The target is a lipocalin family protein from Pontibacter: MKLTTIRSLLFALSILSFLTSCEKDEEDSELSRTELLTAETWNGDRILIGGQDAADYPGAANLVPDPKSLRITFNTDGTFTGQYTQNGQTIPASGNWELSEDEQTITGDFFGLASEAEIETLTTSNLNLTTTVQLPNFPFPLPAELRLVR

The starting binder is a nanobody, numbered sequentially along its chain: EVQLQASGGGFVQPGGSLRLSCAASGYISDLPIVGWFRQAPGKEREFVSAILLILGGRTYYADSVKGRFTISRDNSKNTVYLQMNSLRAEDTATYYCAPIRVFASDILGAPLDYWGQGTQVTVSS

Predicted starting complex, target first:
Amino acid sequence: MKLTTIRSLLFALSILSFLTSCEKDEEDSELSRTELLTAETWNGDRILIGGQDAADYPGAANLVPDPKSLRITFNTDGTFTGQYTQNGQTIPASGNWELSEDEQTITGDFFGLASEAEIETLTTSNLNLTTTVQLPNFPFPLPAELRLVR
Amino acid sequence: EVQLQASGGGFVQPGGSLRLSCAASGYISDLPIVGWFRQAPGKEREFVSAILLILGGRTYYADSVKGRFTISRDNSKNTVYLQMNSLRAEDTATYYCAPIRVFASDILGAPLDYWGQGTQVTVSS
Repeated sequence: MKLTTIRSLLFALSILSFLTSCEKDEEDSELSRTELLTAETWNGDRILIGGQDAADYPGAANLVPDPKSLRITFNTDGTFTGQYTQNGQTIPASGNWELSEDEQTITGDFFGLASEAEIETLTTSNLNLTTTVQLPNFPFPLPAELRLVR
Repeated sequence: EVQLQASGGGFVQPGGSLRLSCAASGYISDLPIVGWFRQAPGKEREFVSAILLILGGRTYYADSVKGRFTISRDNSKNTVYLQMNSLRAEDTATYYCAPIRVFASDILGAPLDYWGQGTQVTVSS
């Protein structure tokens, strides 16, 4: 009887912890896309070109920025600041950004790789962008993914 | 490493058709991109077509073959195909298939042993 009551209380606490986690995710999904984008600086995590992850290939450093070096801050006034490291040099960037009317694409400057990208994923902690890139000496443009985190 | 072997070349008249096969020694689904390339005598190797095997099967074609050639895959046969229609004398070449490594510095400059023997296509009347 009393032991059963204690087990029920511990189960209820576990359910509350799960609900708190779900509420956090639900709260994240209720923010506007502009609010999500501008909340804080995004840090690079991965760059994939043609489905191939730059982190898996040491030679990628000659072709794309260091994925972990990417930084971009979107400001509510429509400007951005950022930086990235490529070929051992840190390169600052700044300019303007804009969401499309349907909020599915964003224009700006994405680390020298693209000026426009589709937003595949946007949460409080994840920004995944897809675009098309033309690598030097490559015979066709390739799909690319920039994965950022915070 | 998966090895690719091109086959199915032959002699054909202008306007004819031919289908090339690119058979893999391992699972073709383990390759992100497969490309067809060709080299005519005295000319540089050139890109013909490519297929992205892991990103929805997007296809690419050189301008000289667009509308005439079709790249496809059959995972059950572990093979990529190049269907060549409306063939012209200028399509005469040795055709190669190869994996495309995006982060390699220059796929067209890869060593000869990378390309294998290829398959000869001859278009003449």

All structures and binding outcomes here are computed predictions, with no measurements behind them.

What happens when the binder changes proline 32 to tyrosine in CDR1 and leucine 55 to tyrosine in CDR2? The pair is predicted to improve binding and becomes the baseline. Tyr32 keeps the contact with target Gln52 and adds Gly51. Tyr55 still lies against target Gly50, Gly51 and Pro143, but also reaches and hydrogen bonds to Glu145, which leucine's side chain cannot do. Either ring could be responsible.

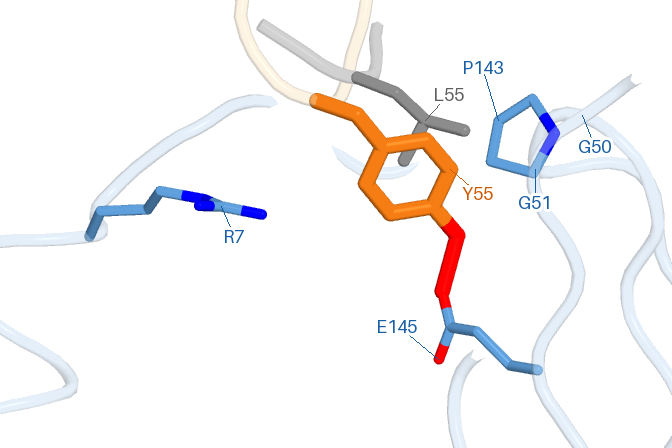
Leucine 55 to tyrosine near target Gly50, Gly51, Pro143 and Glu145, with the old side chain gray, the new one orange and target residues blue. In every panel, a dashed line is a polar contact in that particular model; a bond that most other predictions lack is treated as absent in the text.

How does the binder fare with leucine 31 to tyrosine, arginine 58 to phenylalanine and phenylalanine 103 to leucine? Predicted binding is impaired, so the baseline stands. Positions 31 and 58 lose only marginal contacts. In CDR3, Leu103 still meets target Ile49, Gln52, Ala54, Tyr57 and Ala60 but misses Val64, suggesting that it fills this largely hydrophobic patch less well than a ring.

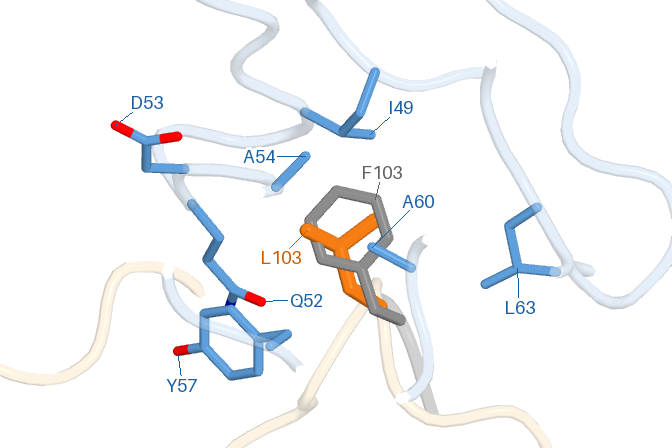
Phenylalanine 103 to leucine among target Ile49, Gln52, Ala54, Tyr57 and Ala60.

What follows from leucine 52 to glutamine, tyrosine 55 to arginine and arginine 101 to glycine? This step is predicted to impair binding severely and is dropped. The binder's Gln52 trades packing against target Pro143 for a hydrogen bond to the Gly50 backbone, while Gly101 makes only faint contact. Arg55 loses the tyrosine's interactions and sits near target Arg147, where like charges probably repel.

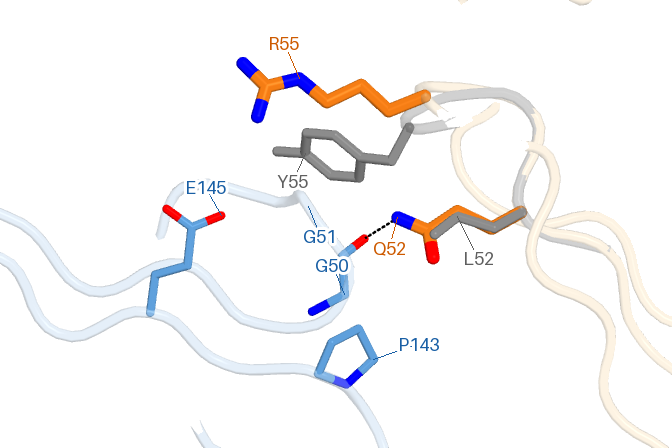
Tyrosine 55 to arginine and leucine 52 to glutamine near target Gly50, Pro143 and Glu145, with the old binder laid onto the new pose.

What about tyrosine 55 to leucine with valine 102 to isoleucine? The two are predicted to impair binding, and neither is kept. Leu55 gives up target Glu145. In CDR3, Ile102 adds target Gly50 to its contacts, but the binder's backbone at 100 and 102 no longer hydrogen bonds to target Gln52. The extra packing seems a poor exchange for these polar links.

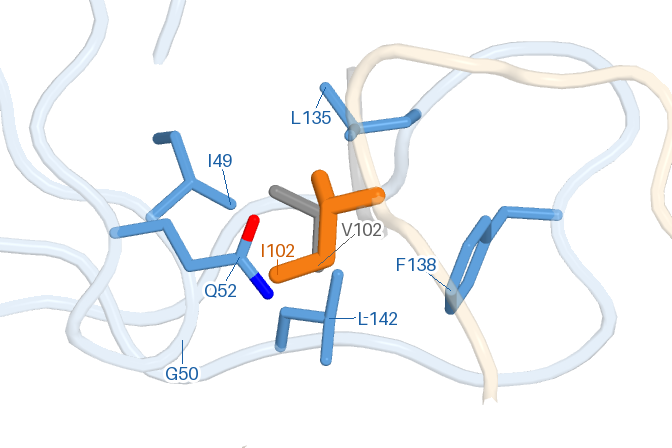
Valine 102 to isoleucine beside target Ile49, Gly50, Gln52, Phe138 and Leu142.

How does valine 102 to isoleucine do alongside isoleucine 54 to leucine and isoleucine 107 to leucine? Again the prediction is impaired binding, and the baseline holds. Ile102 keeps its backbone bond this time, but Leu54 leaves target Gly51 and Leu107 leaves target Phe138. Leucine branches farther from the backbone than isoleucine, which may spoil the fit.

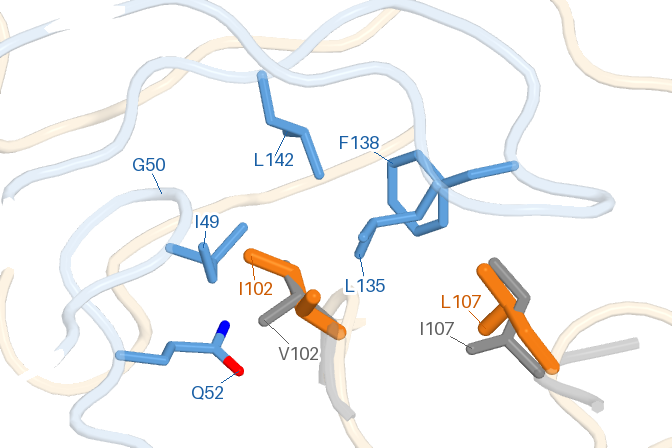
Valine 102 to isoleucine and isoleucine 107 to leucine near target Ile49, Gln52, Phe138 and Leu142.

What comes of combining leucine 52 to valine, isoleucine 54 to leucine and valine 102 to leucine? The set is predicted to impair binding sharply and is discarded. Val52 still touches target Pro143, Leu102 retains valine's partners, and Leu54 merely loosens from target Gly51. These contacts do not explain so large a loss.

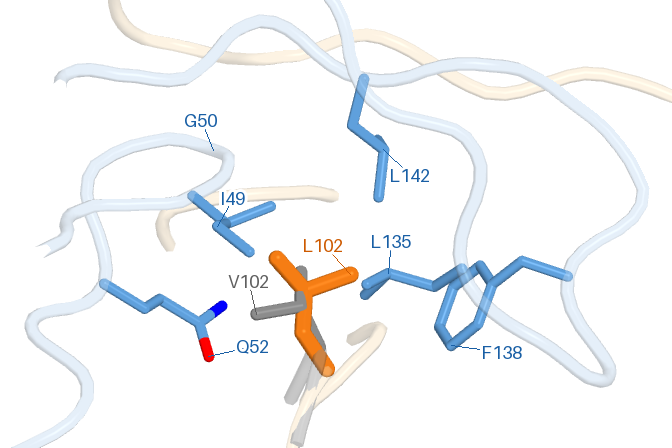
Valine 102 to leucine beside target Ile49, Gln52, Phe138 and Leu142.

What is the effect of arginine 58 to lysine and serine 105 to proline? Predicted binding is essentially unchanged, and the baseline stays. The binder's Arg58 only grazes target Thr132 and Pro143, and its Ser105 only grazes Asn137. Lysine preserves the charge and proline forfeits little contact, so these peripheral positions appear to have some latitude.

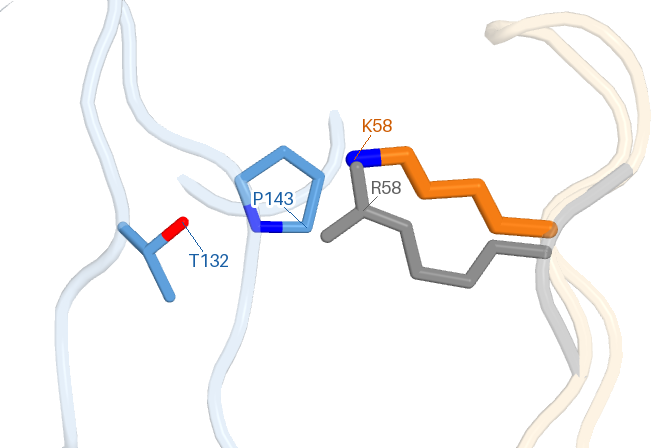
Arginine 58 to lysine near target Thr132 and Pro143.

Where do tyrosine 32 to threonine, leucine 52 to glutamate and phenylalanine 103 to methionine lead? They are predicted to impair binding greatly and are set aside. Thr32 gains hydrogen bonds to target Gly50 and Gln52, but Glu52 puts a charge against nonpolar target Pro143, a likely cost. Flexible Met103 reaches target Leu63 while losing Gln52 and Val64, and the binder's Tyr60 loses its bond to the target's Pro141 backbone.

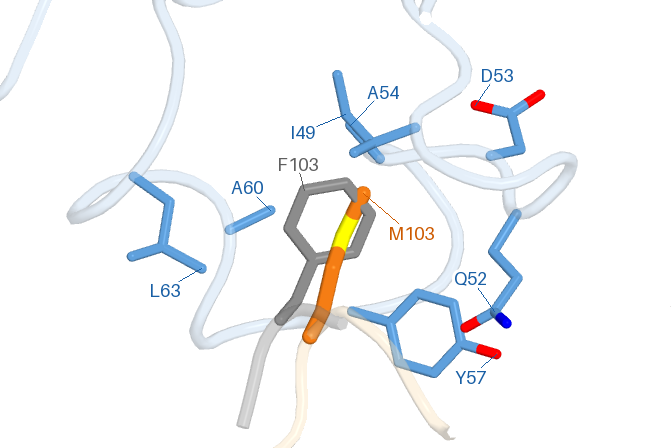
Phenylalanine 103 to methionine among target Ile49, Ala54, Tyr57, Ala60 and Leu63.

How does the interface respond to isoleucine 54 to arginine, arginine 101 to aspartate and phenylalanine 103 to tyrosine? This trio is predicted to improve binding and forms the new baseline. Tyr103 keeps the ring's contacts, adds target Gly59 and Leu63, and hydrogen bonds to the backbone of Ile49, Gln52 and Ala54. Asp101 settles against target Tyr57, while Arg54 has no stable partner. A ring with a hydroxyl plausibly suits a hydrophobic patch edged with backbone groups, though it is not tested alone.

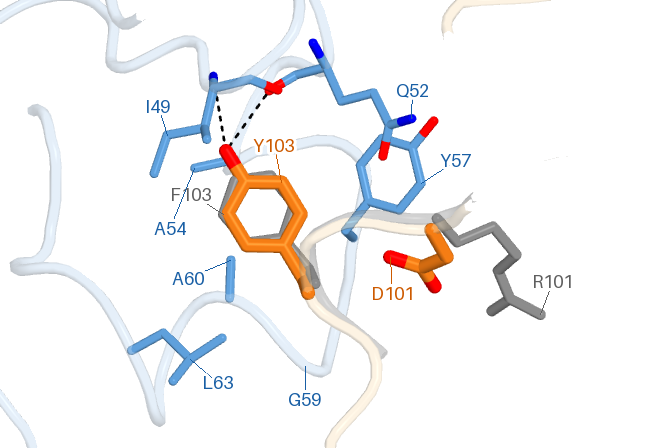
Phenylalanine 103 to tyrosine and arginine 101 to aspartate near target Ile49, Gln52, Ala54 and Tyr57.

What results from tyrosine 32 to phenylalanine and leucine 52 to phenylalanine? Binding is predicted to be impaired, so both are left behind. Phe32 keeps target Gly51 and Gln52, and Phe52 extends from target Pro143 to Gly50, Phe140 and Leu142. The contacts offer no clear cause, though crowding at 52 or the missing hydroxyl at 32 could matter.

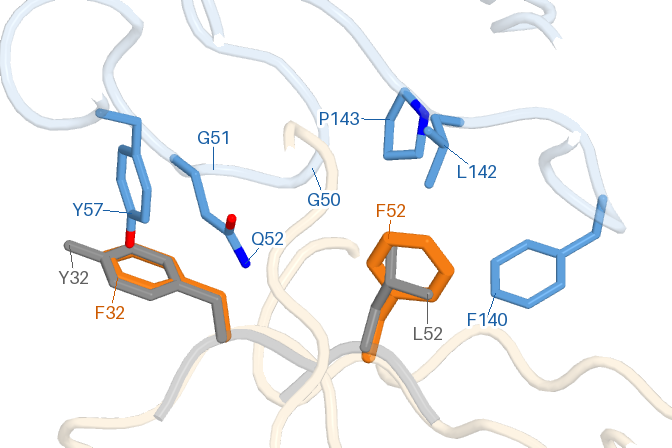
Tyrosine 32 to phenylalanine and leucine 52 to phenylalanine near target Gly51, Gln52, Phe140 and Pro143.

What if CDR3 takes isoleucine 100 to proline, valine 102 to leucine and tyrosine 103 to arginine? These are predicted to impair binding heavily, and the baseline remains. Pro100, which has no backbone amide hydrogen, loses the bond to target Gln52. Leu102 slips off target Phe138 and Leu142, and Arg103 retains only target Tyr57. A charged group probably fits the tyrosine's site poorly.

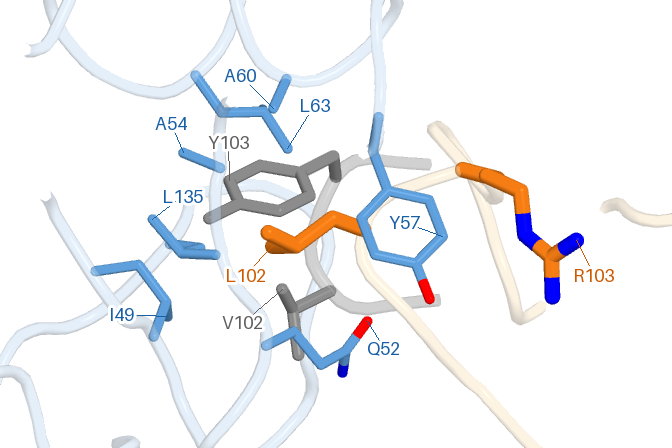
Tyrosine 103 to arginine and valine 102 to leucine near target Ile49, Gln52 and Tyr57, with the old binder laid onto the new pose.

What do isoleucine 28 to leucine in CDR1 and leucine 53 to arginine in CDR2 bring? They are predicted to improve binding, and both enter the baseline. Neither position holds a contact with the target before or after. Nearby, however, the binder's Ile33 now rests on target Gly50, and its Arg54 forms a salt bridge with target Glu145, despite lying near Arg147. The benefit may be indirect, through the way the loops sit.

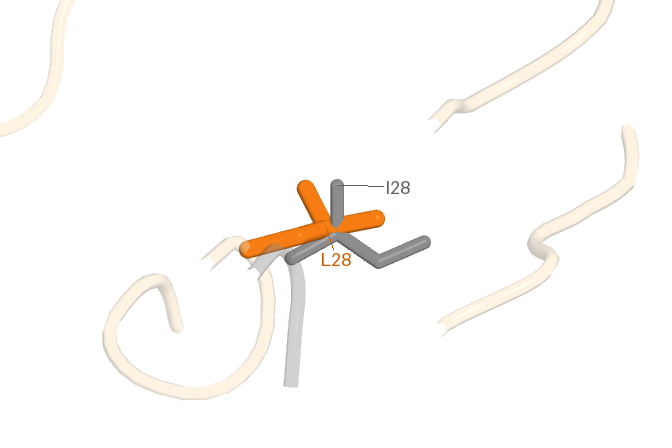
Isoleucine 28 to leucine, with no target residue close enough to be drawn.

How do tyrosine 32 to asparagine and tyrosine 55 to lysine play out? The step is predicted to impair binding badly and is not adopted. Asn32 keeps target Gly51 and Gln52 and adds a hydrogen bond to the Gly51 backbone. Lys55 loses all steady contact, even with oppositely charged target Glu145. The ring's broad packing across the target's glycines and Pro143 seems hard to replace with a charge.

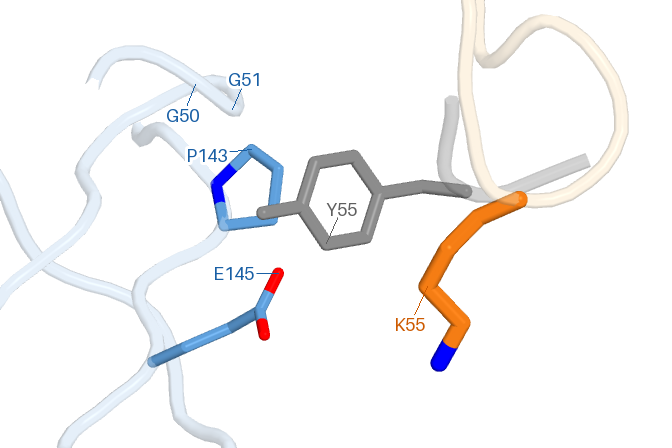
Tyrosine 55 to lysine near target Gly50, Gly51, Pro143 and Glu145.

What is the outcome of tyrosine 32 to leucine with tyrosine 103 to alanine? Predicted binding is strongly impaired, leaving the baseline in place. Leu32 preserves the contacts with target Gly51 and Gln52, but Ala103 touches only target Tyr57, and the binder's Ile100 loses its backbone bond to target Gln52. Vacating the hydrophobic patch is the likeliest cause.

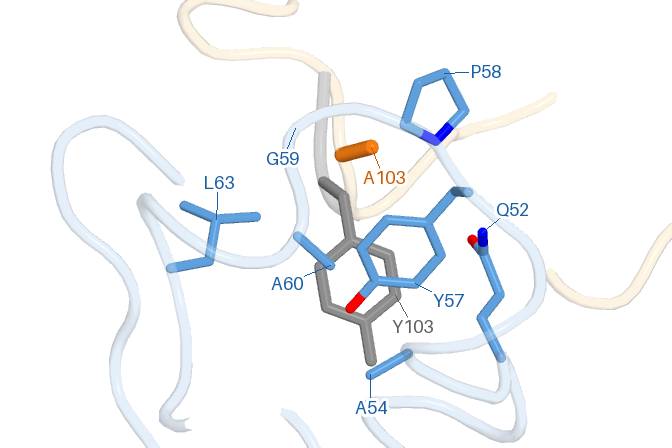
Tyrosine 103 to alanine among target Gln52, Ala54, Tyr57, Ala60 and Leu63.

What happens with tyrosine 32 to asparagine, leucine 52 to aspartate and aspartate 101 to lysine? Together they are predicted to impair binding by a wide margin, and none is retained. Asn32 now only brushes the target's Gly50 to Gln52 loop, Asp52 hardly reaches target Pro143, and Lys101 leaves target Tyr57. The binder's Ile33 and Tyr55 also lose target Gly50, suggesting a general loosening.

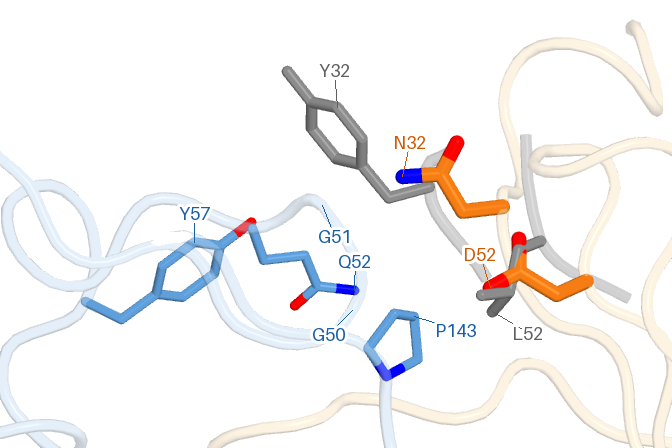
Tyrosine 32 to asparagine and leucine 52 to aspartate near target Gly50, Gly51, Gln52 and Pro143.

How do isoleucine 33 to valine, tyrosine 55 to tryptophan and tyrosine 103 to phenylalanine compare with the baseline? They are predicted to impair binding and are passed over. The shorter Val33 scarcely meets target Gly50. Both new rings keep most of the packing, but Trp55 loses the hydrogen bonds to target Gly51 and Glu145, and Phe103 those to target Ile49 and Gln52. This suggests that the tyrosines offer more than bulk.

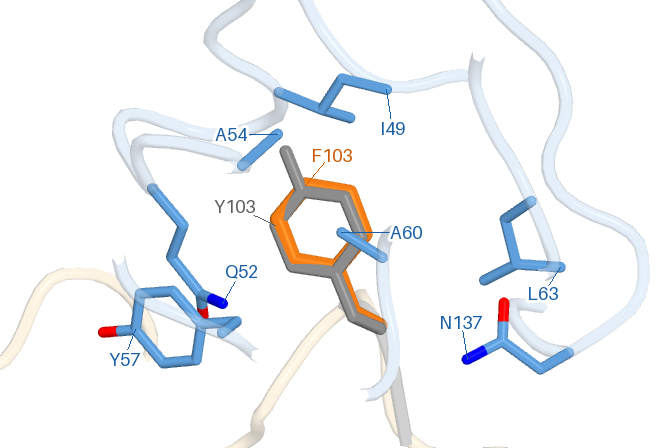
Tyrosine 103 to phenylalanine among target Ile49, Gln52, Ala54, Tyr57 and Leu63.

What about isoleucine 33 to valine, arginine 54 to asparagine and tyrosine 103 to asparagine? The combination is predicted to impair binding severely and is rejected. Val33 leaves target Gly50, and Asn54 loses the salt bridge to target Glu145. Asn103 hydrogen bonds to the target's Ala60 backbone but packs only against Tyr57 and Gly59, while CDR3 loses its backbone bonds to target Gln52. A small polar side chain apparently cannot stand in for the ring.

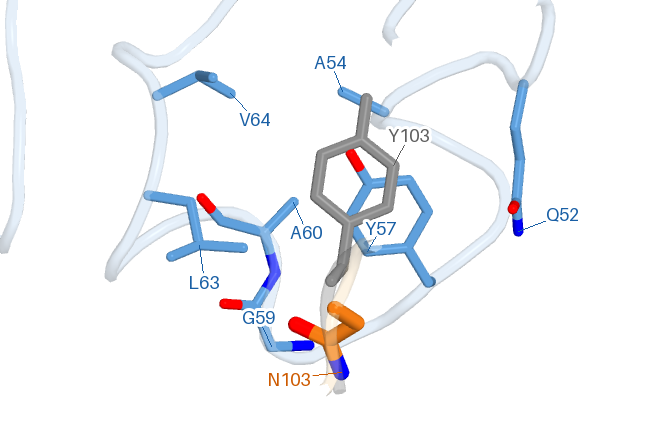
Tyrosine 103 to asparagine near target Tyr57, Gly59 and Ala60.

The best design overall carries Leu28, Tyr32, Arg53, Arg54, Tyr55, Asp101 and Tyr103. It is predicted to bind far better than the start, with a confidently modelled interface: EVQLQASGGGFVQPGGSLRLSCAASGYLSDLYIVGWFRQAPGKEREFVSAILRRYGGRTYYADSVKGRFTISRDNSKNTVYLQMNSLRAEDTATYYCAPIDVYASDILGAPLDYWGQGTQVTVSS

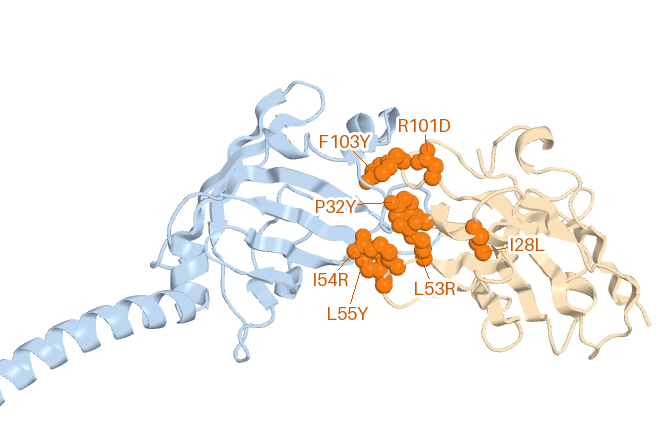
The final complex, with the target pale blue, the binder pale orange and side chains that differ from the start as orange spheres.

The predictions favor a binder that surrounds the target's Ile49 to Gln52 stretch with tyrosines that both pack and hydrogen bond. Tyr103 fills the patch formed by target Ile49, Ala54, Tyr57, Ala60, Leu63 and Val64 and bonds to the neighboring backbone. Tyr55 spans target Gly50, Gly51 and Pro143 and bonds to Glu145, which also pairs with the binder's Arg54. Tyr32 covers target Gly51 and Gln52.

Between the rings, the predictions favor modest hydrophobic side chains: Ile33 on target Gly50, Leu52 on target Pro143, and Ile100 and Val102 on target Phe138, with their backbone bonded to target Gln52. The framework's Phe47 and Tyr60, along with Ala50, meet target Phe140 but are never varied. Since changes always come in groups, individual preferences remain inferences. The predictions argue against small or charged side chains at binder position 103, positive charge at 55, polar side chains at 52, and changes that disturb the CDR3 backbone bonds.